# Binding an exposed strand of 5-hydroxyisourate hydrolase

An exposed β-strand poses two chemical problems: its backbone needs hydrogen-bond partners, and its side chains need a complementary surface. At this site on 5-hydroxyisourate hydrolase from Methylobacteriaceae, small serines and threonine lay among bulky tyrosines, so a binder had to accommodate both hydroxyl groups and aromatic rings.

Target sequence: MRGSGGEGGHARARPRPGQAVLDRRAGLGHPERARDGGPDMSPETPRLTTHVLDTAHGRPAAGVAVGLWRLAEGSREEVARTVTNADGRCDAPLLAGPALQPGIYELVFAVGAYFAGVGDAGASDFLDDVPVRFVVRPGLDHYHVPLLIAPYSYSTYRGS

Starting minibinder, 89 residues: RRRRRRRNLRFPFRWRRHGSNLTIFIAIPDENGNLRRYRVRLTPDGDDEYTARLEPENDEDELTDDLRRQIIAQIRSVIEHAERERERR

Folding the sequences together gives this model.
Amino acid sequence: MRGSGGEGGHARARPRPGQAVLDRRAGLGHPERARDGGPDMSPETPRLTTHVLDTAHGRPAAGVAVGLWRLAEGSREEVARTVTNADGRCDAPLLAGPALQPGIYELVFAVGAYFAGVGDAGASDFLDDVPVRFVVRPGLDHYHVPLLIAPYSYSTYRGS
Amino acid sequence: RRRRRRRNLRFPFRWRRHGSNLTIFIAIPDENGNLRRYRVRLTPDGDDEYTARLEPENDEDELTDDLRRQIIAQIRSVIEHAERERERR
Repeated sequence: MRGSGGEGGHARARPRPGQAVLDRRAGLGHPERARDGGPDMSPETPRLTTHVLDTAHGRPAAGVAVGLWRLAEGSREEVARTVTNADGRCDAPLLAGPALQPGIYELVFAVGAYFAGVGDAGASDFLDDVPVRFVVRPGLDHYHVPLLIAPYSYSTYRGS
Repeated sequence: RRRRRRRNLRFPFRWRRHGSNLTIFIAIPDENGNLRRYRVRLTPDGDDEYTARLEPENDEDELTDDLRRQIIAQIRSVIEHAERERERR
């Protein structure tokens, strides 16, 4: 078994709180184990999630390519990439725990490709990739950034 | 500055039990095909009503009846989605 049975890499780093930047794979979920470091059972692990709904067909938008970038002065770094599942959601949070650092983020949804792919009579050459830029604050908040799409329009929202 | 030319919209949506403030971002095309962005703040206002504060990207834009109807429809879709998300949690 050459897979990572039990023990993935090495001992997990103990990041310094606050400014420390941990290995981005911290959310990939080989629990490490280890020994025990015990699994991270924090019930309030912060997460970044999305949900894409096709309002033109009244159903989840499955198969939408989603990319996530973190913006910093002079740079734009891709930090996650996935495709929405049958429920229009991601199988795992886009970022979770230490990987969800405070900062400015941008989700990019491949909405034009989605409508082209569904062969919709209302398929549009109008929307292409749809960016949604937002700010993540320090803390333990969950960030759910949904997108409601139609061939010519979209909306998103946040509760408070 | 951006508080100028805002319009408050009141409409009778029933937001069951757990009315929350929502900030909605809407993108829709104008009559020239240019994508316009609006920020809408919904606050509960009395039983089963909301006050909507509309903040267009350009203060000078006039809200036509058709554009207003499209914005209201998207607000309704957002409220319905938010309600279903709360029920899932």

All structures and changes in binding were predicted by computation, and none was confirmed by measurement.

The binder's second strand paired with the target through backbone hydrogen bonds, from binder Thr23, Phe25 and Ala27 to target Arg158, Thr156 and Tyr154, respectively. Its helix reached target Ser153, Tyr157, His51 and Arg89. Each mutant was compared with the parent sequence, meaning the best design up to that point.

## Ile28Asn and Val78Phe

Checked in silico, Ile28Asn with Val78Phe looked like a large downgrade. Binder Ile28, on the pairing strand, had rested against target Ser153, and helical Val78 against target Tyr157. The mutant could not be placed reliably, so added polarity and crowding by the ring were only possible causes.

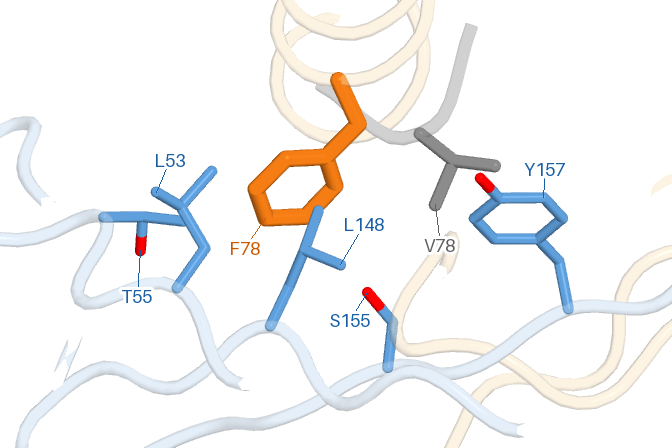
Val78Phe overlaid on the parent pose, with the old side chain gray, the new one orange, and target residues including Leu148 and Tyr157 blue. Only one of the repeated predictions is pictured each time, with dashes for its possible hydrogen bonds; the description keeps to bonds found in a majority of the models.

## Ile26Leu and Ala82Leu

When Ile26Leu and Ala82Leu were applied, binding was expected to weaken sharply. Binder Ile26 had touched target Ser155, while Ala82 lay against target Tyr157 and hydrogen-bonded to it through the backbone. Leucine may have been too bulky there, although no dependable complex emerged to show it.

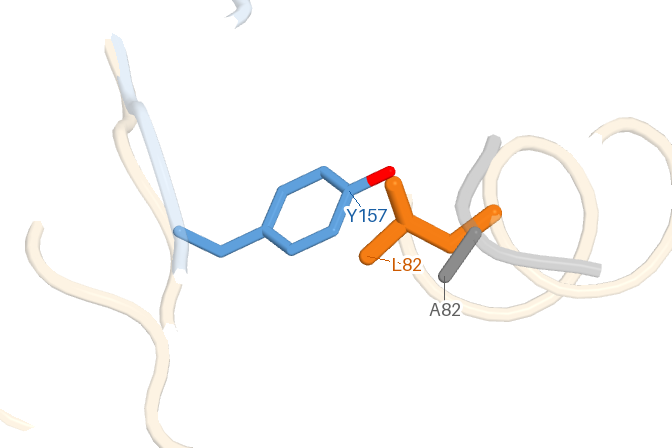
Ala82Leu overlaid on the parent pose beside target Tyr157.

## Gln74Arg and Ala82Leu

Relative to the parent sequence, Gln74Arg with Ala82Leu made a far poorer predicted binder. Binder Gln74 had hydrogen-bonded to target Ser153. Both substitutions enlarged side chains on the helix's contact face, perhaps explaining why the binding geometry became uncertain.

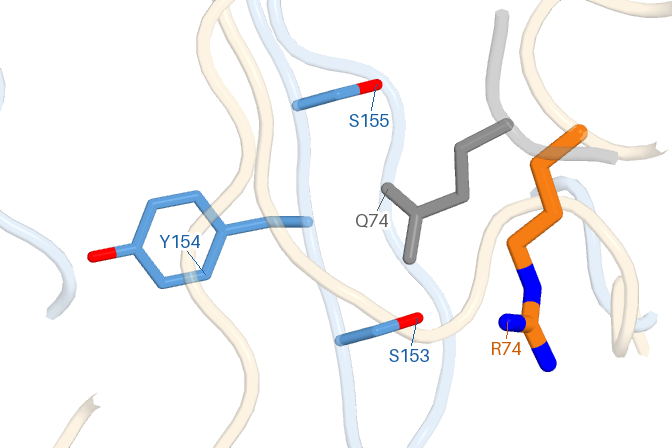
Gln74Arg overlaid on the parent pose near target Ser153, Tyr154 and Ser155.

## Gly33Asp and His81Tyr

Gly33Asp with His81Tyr was modelled next and appeared to impair binding severely. Binder Gly33 had only grazed target Phe126, whereas His81 had hydrogen-bonded to target His51 and Tyr157 and nestled against Pro146 and Leu148. Disturbing that network was a plausible cost, but the mutant gave no trustworthy arrangement to inspect.

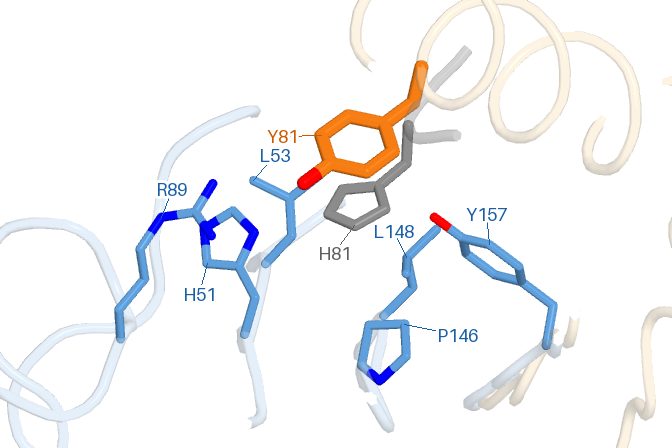
His81Tyr overlaid on the parent pose among target His51, Pro146, Leu148 and Tyr157.

## Thr23Tyr and Glu85Ser

In silico, Thr23Tyr with Glu85Ser looked like a major step down. Binder Thr23 had paired with target Arg158, and Glu85 had formed a hydrogen bond to target His51 and a salt bridge to Arg89. Short, neutral serine could not supply that salt bridge, though the new contacts remained unresolved.

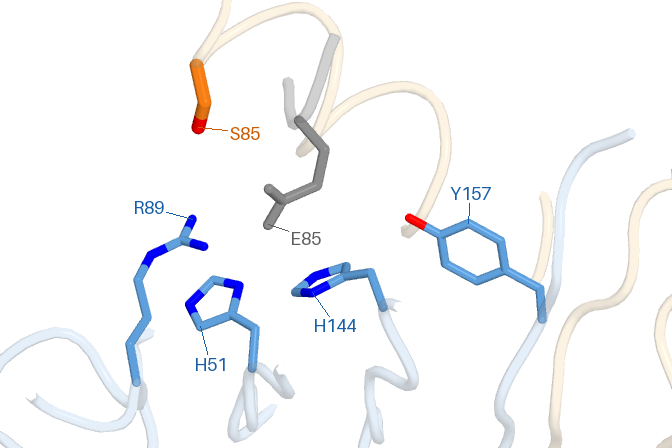
Glu85Ser overlaid on the parent pose near target His51, Arg89 and His144.

## Ile26Met and Val78Lys

With Ile26Met and Val78Lys applied, binding was predicted to weaken greatly. The original side chains had met target Ser155 and Tyr157, respectively. No convincing complex was found; burying a charged lysine in valine's place may have been costly.

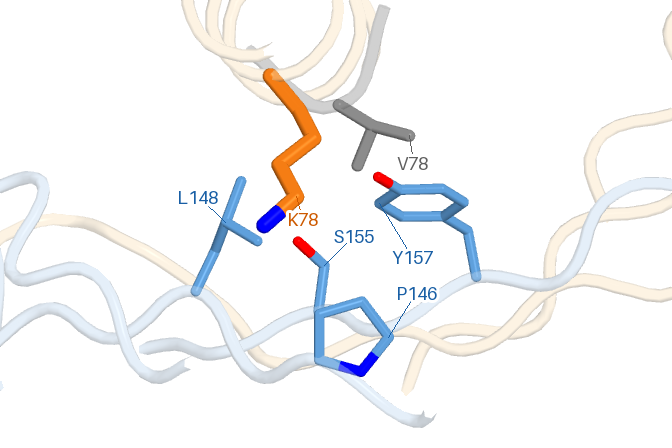
Val78Lys overlaid on the parent pose near target Leu148, Ser155 and Tyr157.

## Ile28Leu and Arg88Ser

Against the parent sequence, Ile28Leu with Arg88Ser gave a much poorer computed binder. Binder Ile28 had contacted target Ser153, and Arg88 had leaned on target Arg89 despite their like charges. Any relief from repulsion apparently did not compensate for other losses, which the uncertain placement left unidentified.

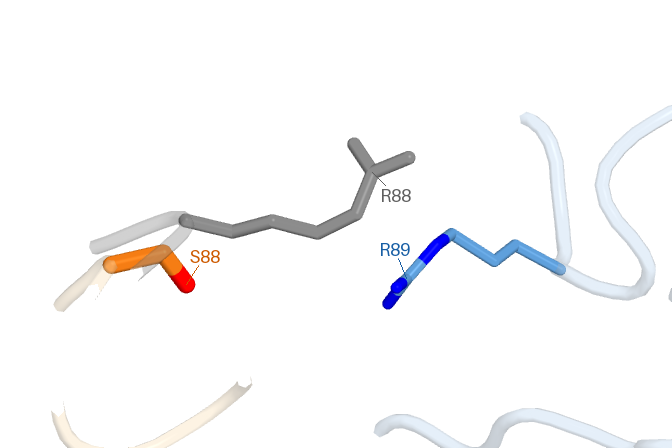
Arg88Ser overlaid on the parent pose beside target Arg89.

## Leu22Thr and His81Phe

Modelled together, Leu22Thr and His81Phe appeared to impair binding greatly. Binder Thr22 lost leucine's contact with target Tyr157, and Thr23 lost its backbone bond to target Arg158. Binder Phe81 touched target His51, Leu53, Pro146, Leu148 and Tyr157 but lacked histidine's hydrogen bonds, suggesting that packing alone was insufficient. The starting design remained the parent sequence.

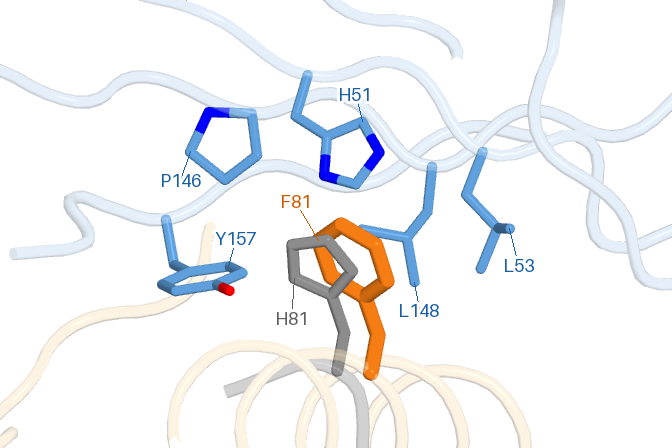
His81Phe among target His51, Leu53, Pro146, Leu148 and Tyr157.

## Asn21Pro and Leu22Asp

Checked computationally, Asn21Pro with Leu22Asp looked like an upgrade. In this binder loop, Asn21 had made a backbone bond to target Ser160. Pro21 instead took over contact with target Tyr157, while Asp22 had no lasting partner. Binder Thr23 lost its bond to target Arg158, and Ile26 loosened from target Ser155. Proline may have compensated by stiffening the loop, but neither substitution was isolated. Both were carried forward.

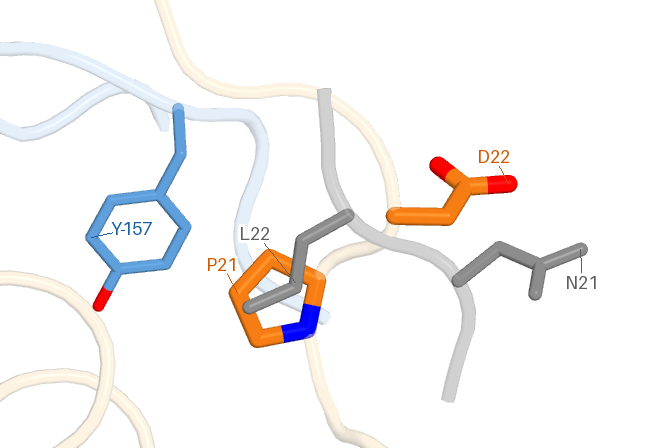
Asn21Pro and Leu22Asp near target Tyr157, with the old binder overlaid on the new pose.

## His81Tyr and Glu85Asp

When His81Tyr and Glu85Asp were applied to this new parent sequence, binding was expected to weaken. Binder Tyr81 hydrogen-bonded to target His51 and His144 but no longer to Tyr157. The shorter Asp85 kept the salt bridge to target Arg89 but lost glutamate's bonds to both target histidines. Binder Ala82 also lost its bond to target Tyr157. The original pair probably fitted this polar network better.

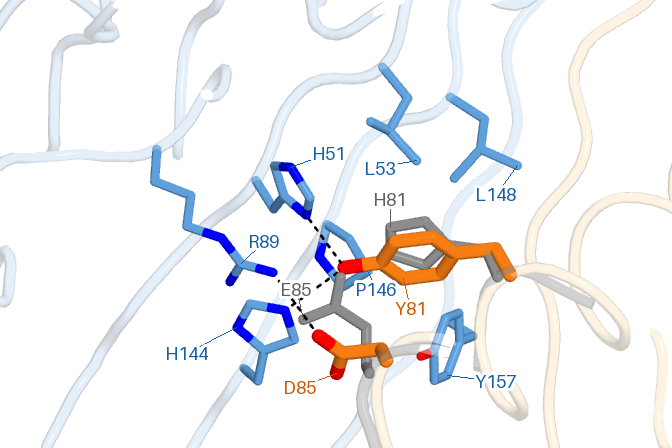
His81Tyr and Glu85Asp near target His51, Arg89, His144 and Tyr157.

## Leu35Phe and Arg86Ile

Compared with the parent sequence, Leu35Phe with Arg86Ile made a far poorer predicted binder. On the binder's third strand, Phe35 kept contact with target Phe126 and added Leu127 and Tyr154. Binder Ile86 lost arginine's glancing contact with target Ser160, and Ile28 left target Ser153. These modest changes did not explain so large a decline.

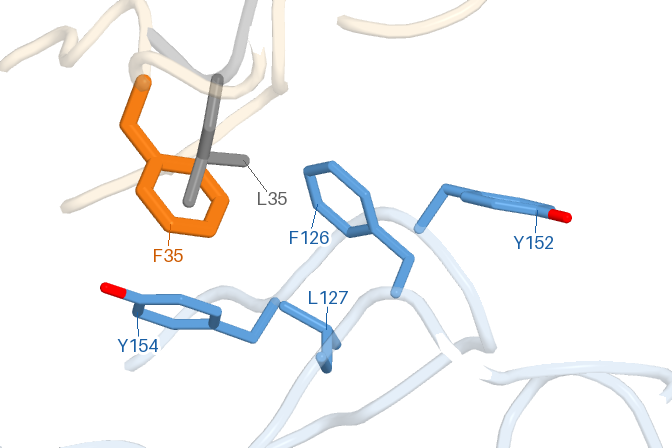
Leu35Phe beside target Phe126, Leu127, Tyr152 and Tyr154.

## Ala27Val and Ile71Val

As modelled, Ala27Val with Ile71Val appeared to leave binding essentially unaffected. Binder Val27 preserved alanine's backbone bond and packing with target Tyr154, suggesting room for a slightly larger side chain. Binder position 71 had no persistent target contact either way. Neither substitution was retained.

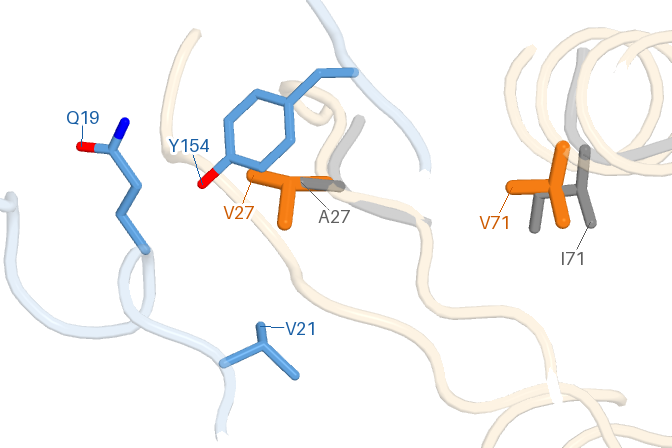
Ala27Val and Ile71Val with target Gln19, Val21 and Tyr154, the old binder overlaid on the new pose.

## Gln74His and Ala82Leu

Examined in silico, Gln74His with Ala82Leu looked like a downgrade. Binder His74 kept the parent's hydrogen bonds to target Ser153 and Ser155 and added packing along that strand, while Leu82 maintained the contacts with target Tyr157. However, the binder shifted, and its Ile28 left target Ser153. Extra bulk may have changed how the helix seated.

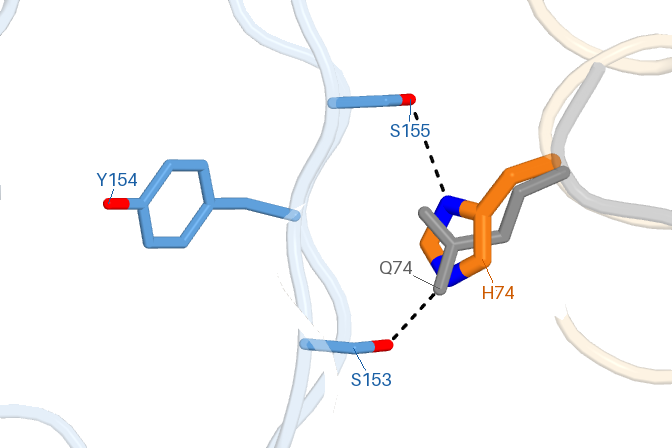
Gln74His beside target Ser153, Tyr154 and Ser155.

## Phe25Arg and Ile26Leu

With Phe25Arg and Ile26Leu in place, predicted binding persisted about unchanged. Binder Arg25 kept the backbone bond to target Thr156 but traded packing there for a hydrogen bond to the backbone of target Arg133. Binder Leu26 settled against target Ser155. Gains and losses may have cancelled, and the parent sequence stood.

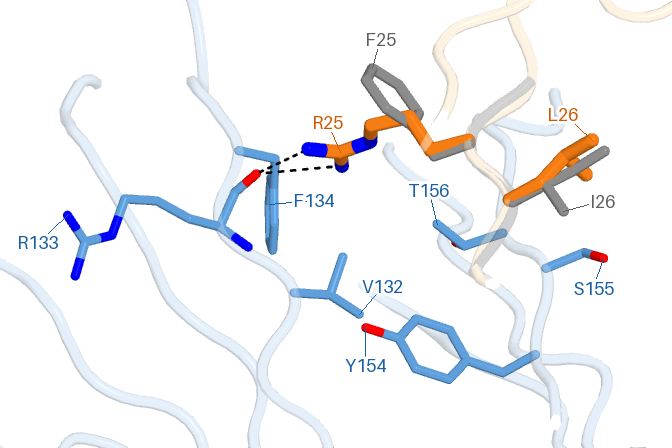
Phe25Arg and Ile26Leu near target Arg133, Ser155 and Thr156.

## Ile24Thr and Arg88Glu

Relative to the parent sequence, Ile24Thr with Arg88Glu produced a much poorer computed binder. Binder Glu88 replaced a like-charge pairing with a salt bridge to target Arg89, and Thr24, like isoleucine, only brushed target Thr156 and Tyr157. The contacts did not explain the result; isoleucine may have supported the binder's own fold.

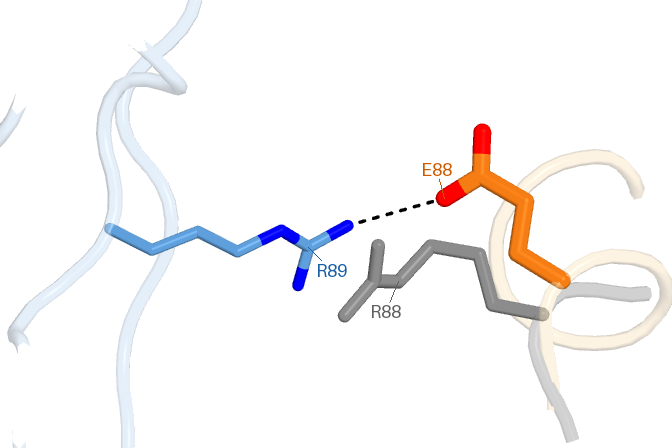
Arg88Glu beside target Arg89.

## Phe25Thr and Pro29Arg

Phe25Thr with Pro29Arg was modelled and appeared to enhance binding. Binder Thr25 preserved the backbone bond and packing with target Thr156. Binder Arg29 kept proline's contact with target Tyr152, reached Phe126, and added a backbone hydrogen bond to Tyr152. Proline lacks an amide hydrogen and threonine favors strands, so either substitution could have improved the pairing. Both were carried forward.

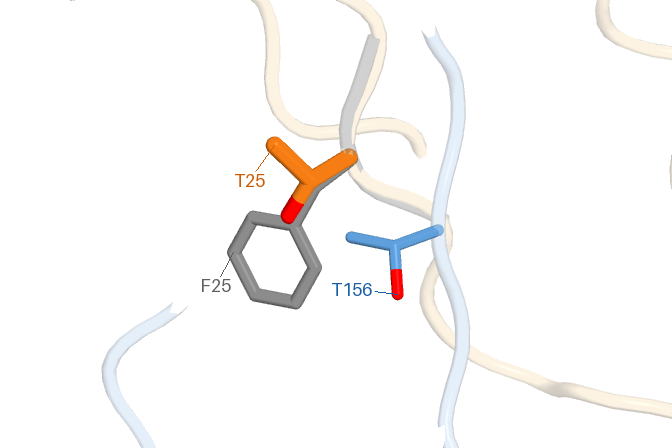
Phe25Thr beside target Thr156.

## What the target favored

The best predicted binder overall carried Asn21Pro, Leu22Asp, Phe25Thr and Pro29Arg.

Final sequence: RRRRRRRNLRFPFRWRRHGSPDTITIAIRDENGNLRRYRVRLTPDGDDEYTARLEPENDEDELTDDLRRQIIAQIRSVIEHAERERERR

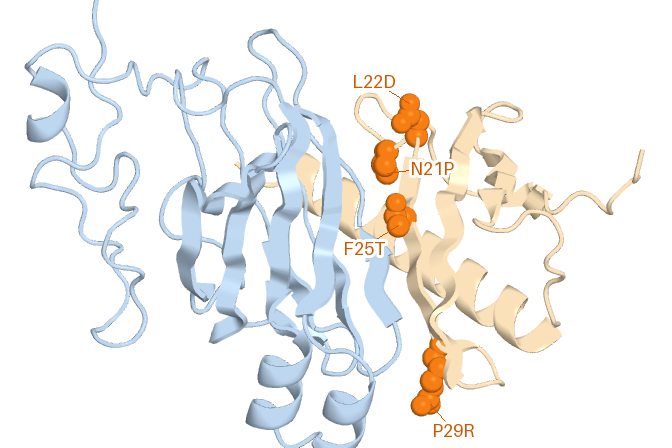
The final complex, with the target pale blue, the binder pale orange, and side chains differing from the start as orange spheres.

The predictions favored backbone pairing from binder positions 25, 27 and 29 to target Thr156, Tyr154 and Tyr152. Position 25 accepted varied side chains, 27 accepted alanine or valine, and 29 appeared to suit a residue with a free backbone amide. Binder Pro21, Val78 and Ala82 offered compact nonpolar surfaces to target Tyr157, while Ile28 and Leu35 covered target Ser153 and Phe126.

On the binder's helix, the predictions favored precise polar partners: Gln74 for the target strand, His81 for target His51 and Tyr157, and Glu85 for target His51, His144 and Arg89. They argued against added bulk at binder positions 74, 78 and 82, phenylalanine or tyrosine at 81, shorter residues at 85, and replacing Ile28. Mutants altering Ile24, Leu35 or Arg88 also fared poorly, even when they gained contacts. Because substitutions always came in pairs, each of these preferences remained an inference.